# Substitutions in a nanobody against a Halomonas antitoxin

The target was the putative toxin-antitoxin system antitoxin component, TIGR02293 family, from Halomonas.

Target sequence: MSHNTHDRILAVVNLAADVFEDREVAISWMNRPNAALEGHTPSALCDTELGERQVRQVLHALEWGGVV

Starting nanobody, numbered sequentially: QVQLVESGGGVVQTGDSLMLSCTVSGHTSDALSIGWFRQTPRKQREFVAAIRWRKDRSIYGNSVKGRFTVSRDNAKNMVYLRMNSLKPEDTAVYFCAVPDLLRNMGNPFAEYDYWGQGTQVTVSS

All structures and outcomes below were predicted by a structural model and, though plausible, were not checked by experiment.

## Arg52→Phe, Arg54→Lys and Phe109→Tyr

In the binder's CDR2 loop, Arg52 formed salt bridges with target Glu21 and Glu63, hydrogen-bonded to the Val19 backbone and lay against Glu63 and Trp64. Binder Arg54 also paired with target Glu21, while Phe109 in CDR3 had no consistent contact.

The variant was a far poorer predicted binder, and it could not be placed reliably on the target. Losing the polar network of Arg52 was a plausible cause, although the three substitutions were not separated.

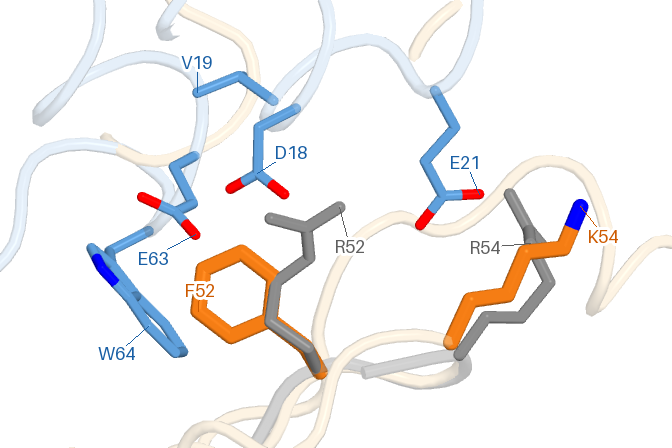
Arg52→Phe and Arg54→Lys overlaid on the parent's pose near target Glu21 and Glu63, with old side chains gray, new ones orange and target residues blue. Each close-up shows one of several predicted models, with close polar atoms joined by dashes; the text counts only contacts that most of the models share.

## Arg57→Trp

Arg57 in CDR2 made salt bridges with target Asp18 and Glu63 and rested against Trp64. Tryptophan brought a predicted loss and left the binding geometry uncertain. A rigid, uncharged ring may have fitted badly beside these acidic residues.

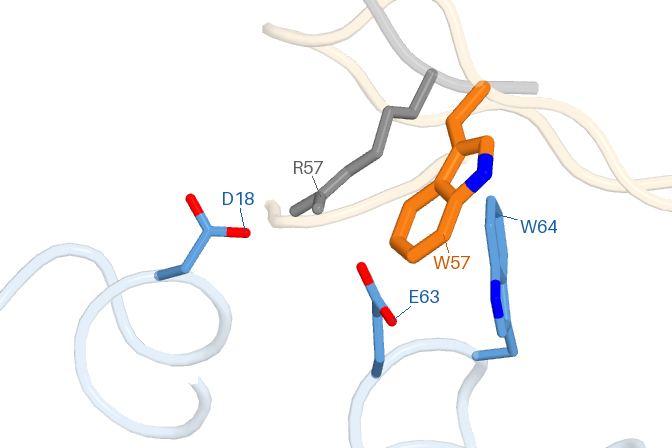
Arg57→Trp beside target Asp18, Glu63 and Trp64.

## Ile51→Tyr and Gly106→Tyr

Ile51 in CDR2 only grazed target Trp64, as Gly106 in CDR3 did target Ala35 and Ala36. Together the tyrosines made a poorer predicted binder, with no dependable contacts to examine. Either ring might have distorted its loop, particularly in place of a flexible glycine.

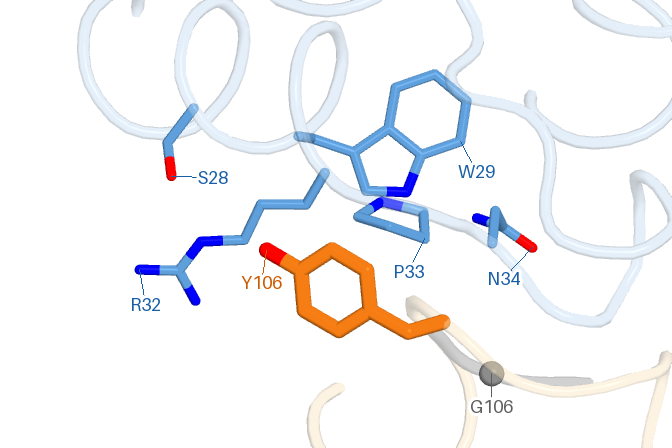
Gly106→Tyr near target Trp29, Arg32 and Pro33.

## Arg52→Thr and Pro108→Ala

Binder Arg52 linked target Glu21 and Glu63, and Pro108 in CDR3 sat against target Ala36 and Val58. The result was a predicted loss, without a well-defined complex. Threonine could not supply arginine's reach or charge, and alanine may have loosened the loop.

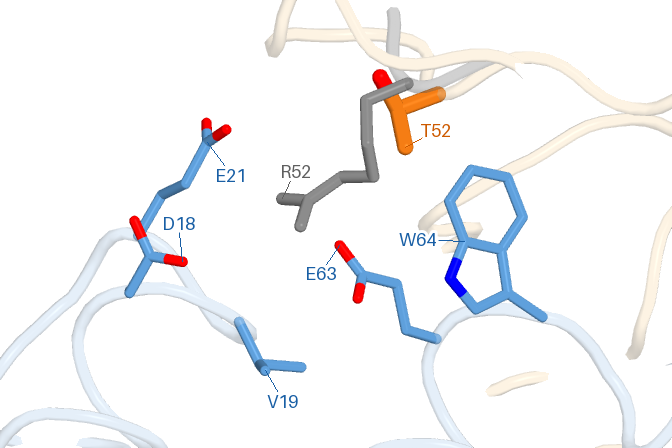
Arg52→Thr near target Val19, Glu21 and Glu63.

## Arg54→Ile and Ile59→Ala

Within CDR2, Arg54 paired with target Glu21 and Ile59 leaned on target Trp64. This variant was a poorer predicted binder than the parent sequence. Its placement was unresolved, but the loss of a charge, of hydrophobic surface or of both could have been responsible.

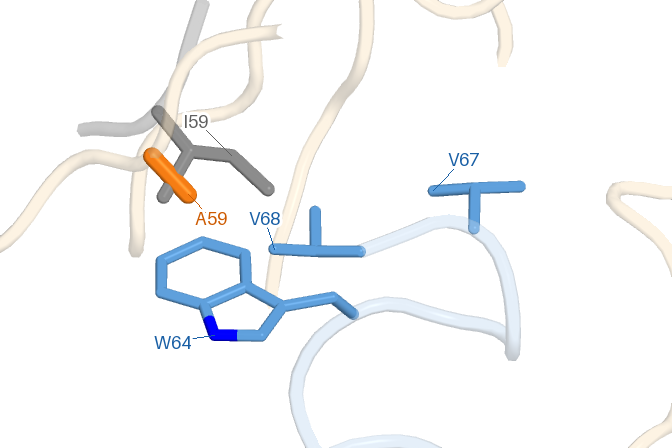
Ile59→Ala beside target Trp64, Val67 and Val68.

## Arg52→Trp

Here binder Arg52, the partner of target Val19, Glu21, Glu63 and Trp64, was replaced alone. A large predicted loss followed, and no trustworthy arrangement emerged. Aromatic bulk apparently could not stand in for a positive group between two carboxylates.

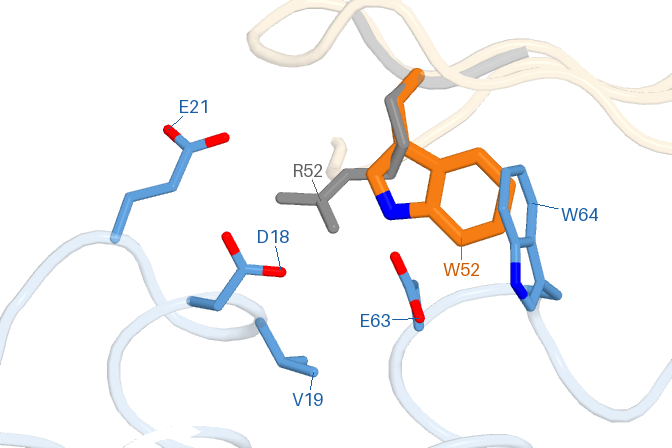
Arg52→Trp overlaid on the parent's pose near target Glu21, Glu63 and Trp64.

## Ala50→Tyr and Met105→His

Ala50 in CDR2 touched target Trp64, and Met105 in CDR3 lay against target Phe20 and Trp29. The pair gave a poorer predicted binder whose position was uncertain. Tyrosine may have crowded a space suited to a methyl group, while histidine may have been too polar for the aromatic patch.

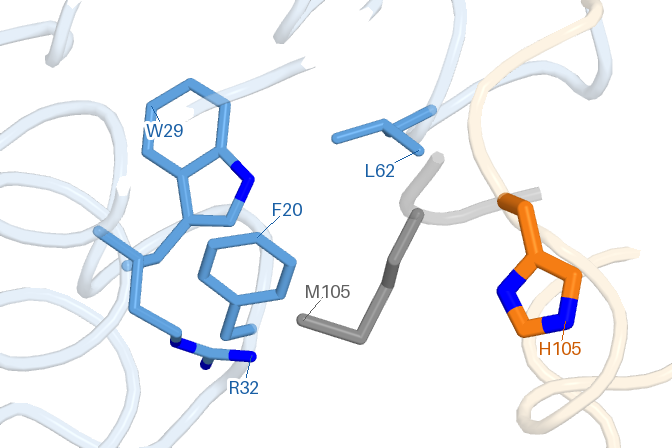
Met105→His overlaid on the parent's pose near target Phe20 and Trp29.

## Lys55→Asn

Lys55 in CDR2 contacted target Asp18 and Glu21, forming a salt bridge with the former. Asparagine produced a predicted loss. Its contacts could not be established, but a short, neutral amide probably compensated poorly for the missing charge.

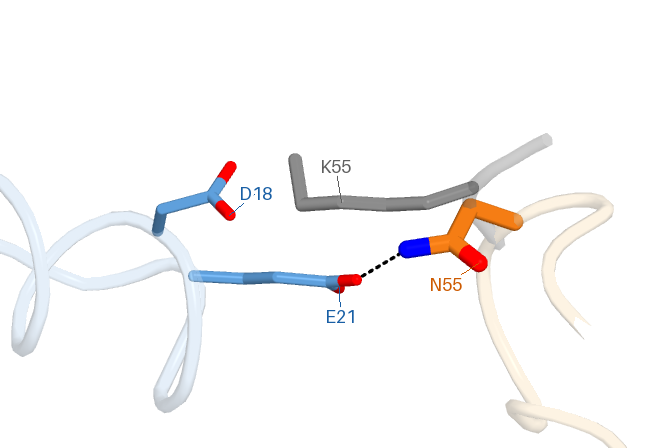
Lys55→Asn beside target Asp18 and Glu21.

## Arg52→Leu

Leucine took the place of the binder arginine that bridged target Glu21 and Glu63. The variant was a poorer predicted binder and had no settled orientation. The loss was smaller than with tryptophan, but the likely cause was shared: neither side chain could form the salt bridges.

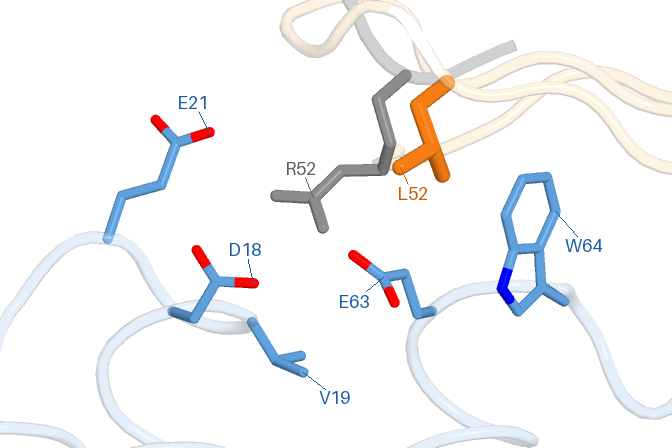
Arg52→Leu near target Glu21, Glu63 and Trp64.

## Ile51→Phe and Met105→His

Binder Ile51 brushed target Trp64, whereas binder Met105 nestled against target Phe20 and Trp29. Changing both led to a predicted loss, with no reliable picture of the interface. Both variants containing His105 had now lost ground, which cast suspicion on it without isolating it.

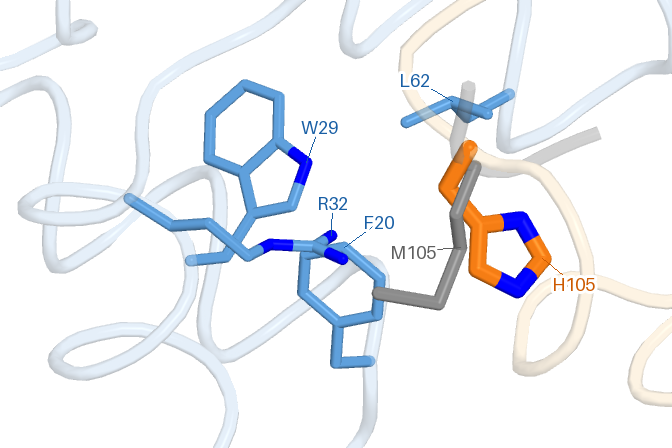
Met105→His near target Phe20, Trp29 and Leu62.

## Asp30→Asn and Leu32→Phe

In CDR1, Asp30 had no lasting contact, and Leu32 touched target Val19. This variant was a far better predicted binder and became the parent sequence.

Phe32 lay against target Phe20 and Glu21, while Asn30 still lacked a steady partner. Binder Arg52 gained a hydrogen bond to the target Asp18 backbone, and binder Ala110 met target Ala61 and Gly65, though some packing on target Asp18 and Ala36 disappeared. The larger ring may have improved the fit, and removing a negative charge may have helped near an acidic surface. Neither substitution was tested alone.

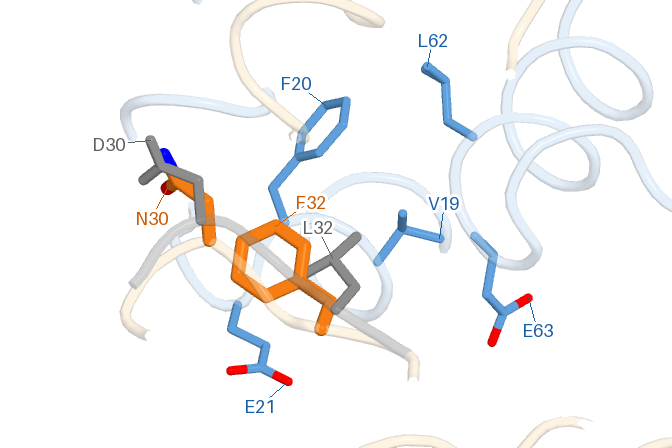
Leu32→Phe and Asp30→Asn with target Val19, Phe20 and Glu21.

## Met105→Leu

Binder Met105 rested on target Phe20 and Trp29. Exchanging it for leucine caused a predicted loss. Leucine kept both contacts, while binder Ala110 left target Ala61 and binder Pro108 regained target Ala36. These shifts did not clearly explain the result.

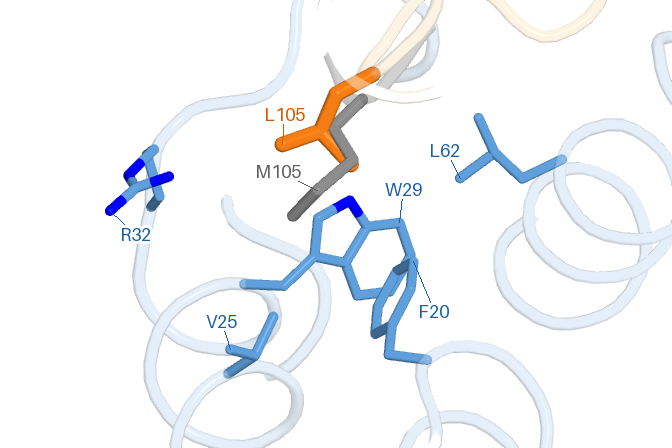
Met105→Leu beside target Phe20, Val25 and Trp29.

## Pro99→Arg

Pro99 in CDR3 sat against target Gly65. Arginine delivered a large predicted gain and was carried forward.

Arg99 kept that contact and hydrogen-bonded to the backbone of target Leu62. Binder Phe47 and Ile59 also reached target Val68, although other contacts lapsed, including that of binder Phe32 with target Phe20. Unlike proline, arginine could donate hydrogen bonds, which probably suited the backbone carbonyls near the end of the target helix.

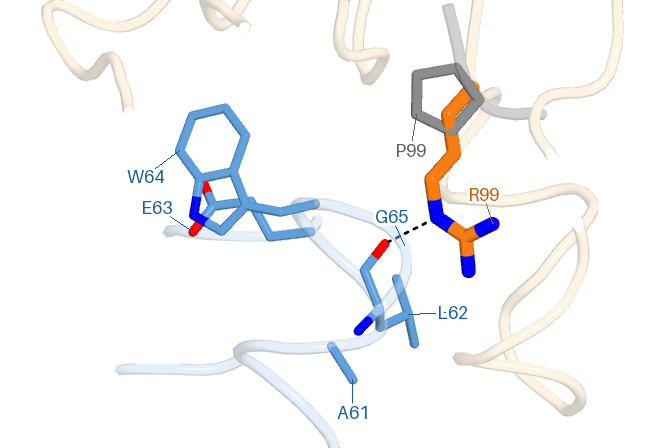
Pro99→Arg beside target Ala61, Leu62 and Gly65.

## Arg52→Val and Arg99→Asn

Binder Arg52 still bridged target Glu21 and Glu63, and binder Arg99 bonded to the target Leu62 backbone. Replacing both made a far poorer predicted binder.

Val52 still touched target Glu63 and Trp64 but lacked the salt bridges and the bond to Val19. Asn99 hydrogen-bonded to the backbones of target Leu62 and Glu63. Given the earlier variants, position 52 was the likelier source of the loss, though a cost at 99 could not be excluded.

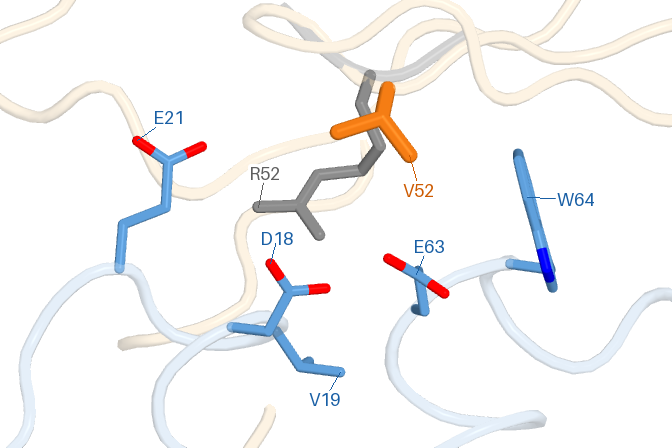
Arg52→Val near target Val19, Glu21, Glu63 and Trp64.

## Arg57→Ser and Met105→Ile

Binder Arg57 paired with target Asp18 and Glu63 and touched Trp64. Binder Met105 now contacted target Phe20, Val25 and Trp29, its backbone hydrogen-bonding to the last. Predicted binding was essentially unchanged, and the parent sequence was retained.

Ser57 kept only target Trp64, and Ile105 kept target Phe20 and Trp29. Meanwhile, binder Lys55 gained a salt bridge with target Glu63 and a hydrogen bond to the Asp18 backbone. The lysine may have covered for the missing arginine, an adjustment perhaps easier beside serine than beside tryptophan.

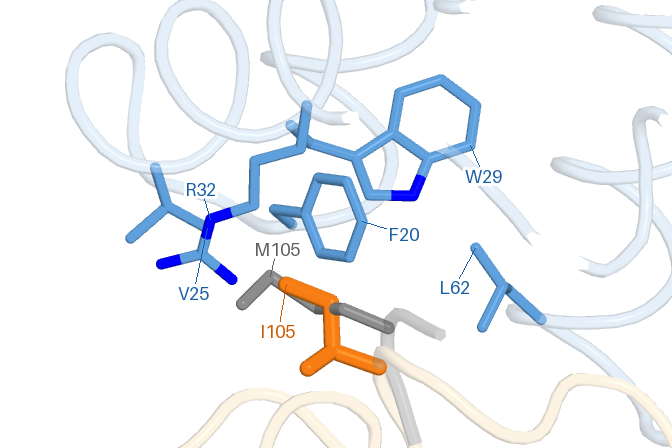
Met105→Ile beside target Phe20, Val25 and Trp29.

## Ala31→Pro, Leu101→Ile and Gly106→Ala

Ala31 in CDR1 skimmed target Phe20 and Glu21. In CDR3, Leu101 contacted target Val19, Leu62 and Glu63, while Gly106 had no regular partner. The combination yielded a predicted gain, and all three substitutions were kept.

Pro31 settled against target Phe20 and Glu21, Ile101 added Phe20 to leucine's contacts, and Ala106 remained unengaged. Binder Arg52 and Arg99 gained hydrogen bonds to the backbones of target Asp18 and Ala61, respectively, while binder Arg57 lost its bridge to Asp18. Closer packing around target Phe20 was a plausible reason for the gain, but no single substitution could be credited.

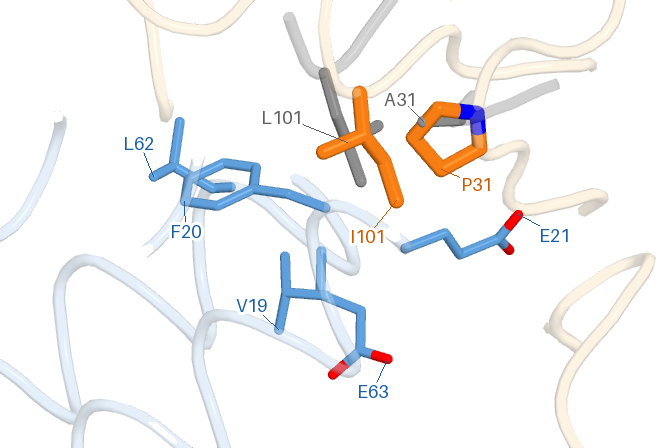
Leu101→Ile and Ala31→Pro with target Val19, Phe20, Glu21 and Leu62.

## The final design and the target's preferences

The best design carried Asp30→Asn, Ala31→Pro, Leu32→Phe, Pro99→Arg, Leu101→Ile and Gly106→Ala. It was a far better predicted binder than the starting nanobody, with a confidently modelled interface.

Final sequence: QVQLVESGGGVVQTGDSLMLSCTVSGHTSNPFSIGWFRQTPRKQREFVAAIRWRKDRSIYGNSVKGRFTVSRDNAKNMVYLRMNSLKPEDTAVYFCAVRDILRNMANPFAEYDYWGQGTQVTVSS

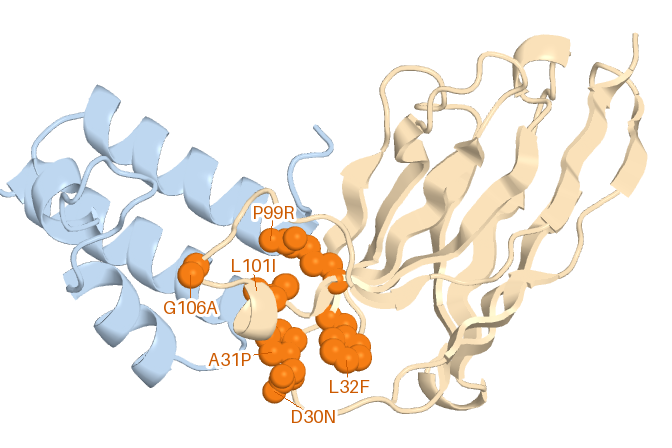
The final complex, with the target pale blue, the binder pale orange and side chains that differ from the start as orange spheres.

The predictions favored long, positive CDR2 side chains facing target Asp18, Glu21 and Glu63. Binder Arg52 was the clearest case, since every variant that replaced it lost ground. Lys55 was also worth keeping, with Arg54 and Arg57 supplying further salt bridges. In CDR3, the predictions favored Arg99, which bonded to the backbone of target Ala61 and Leu62.

They also favored nonpolar side chains around target Phe20, provided by binder Pro31, Ile101, Leu102 and Met105. Binder Asn30 and Phe32 helped as a pair, although neither was among the final contacts. Binder Ala50, Ile59 and Tyr112 flanked target Trp64, framework Phe37 and Phe47 covered target Val67, and binder Ser33 and Tyr112 hydrogen-bonded to the target backbone.

The predictions argued against neutral residues at binder position 52, asparagine at 55, tryptophan at 57 and leucine alone at 105. Aromatic rings at 50, 51 or 106 and histidine at 105 also looked unfavorable, but were tested only in combinations.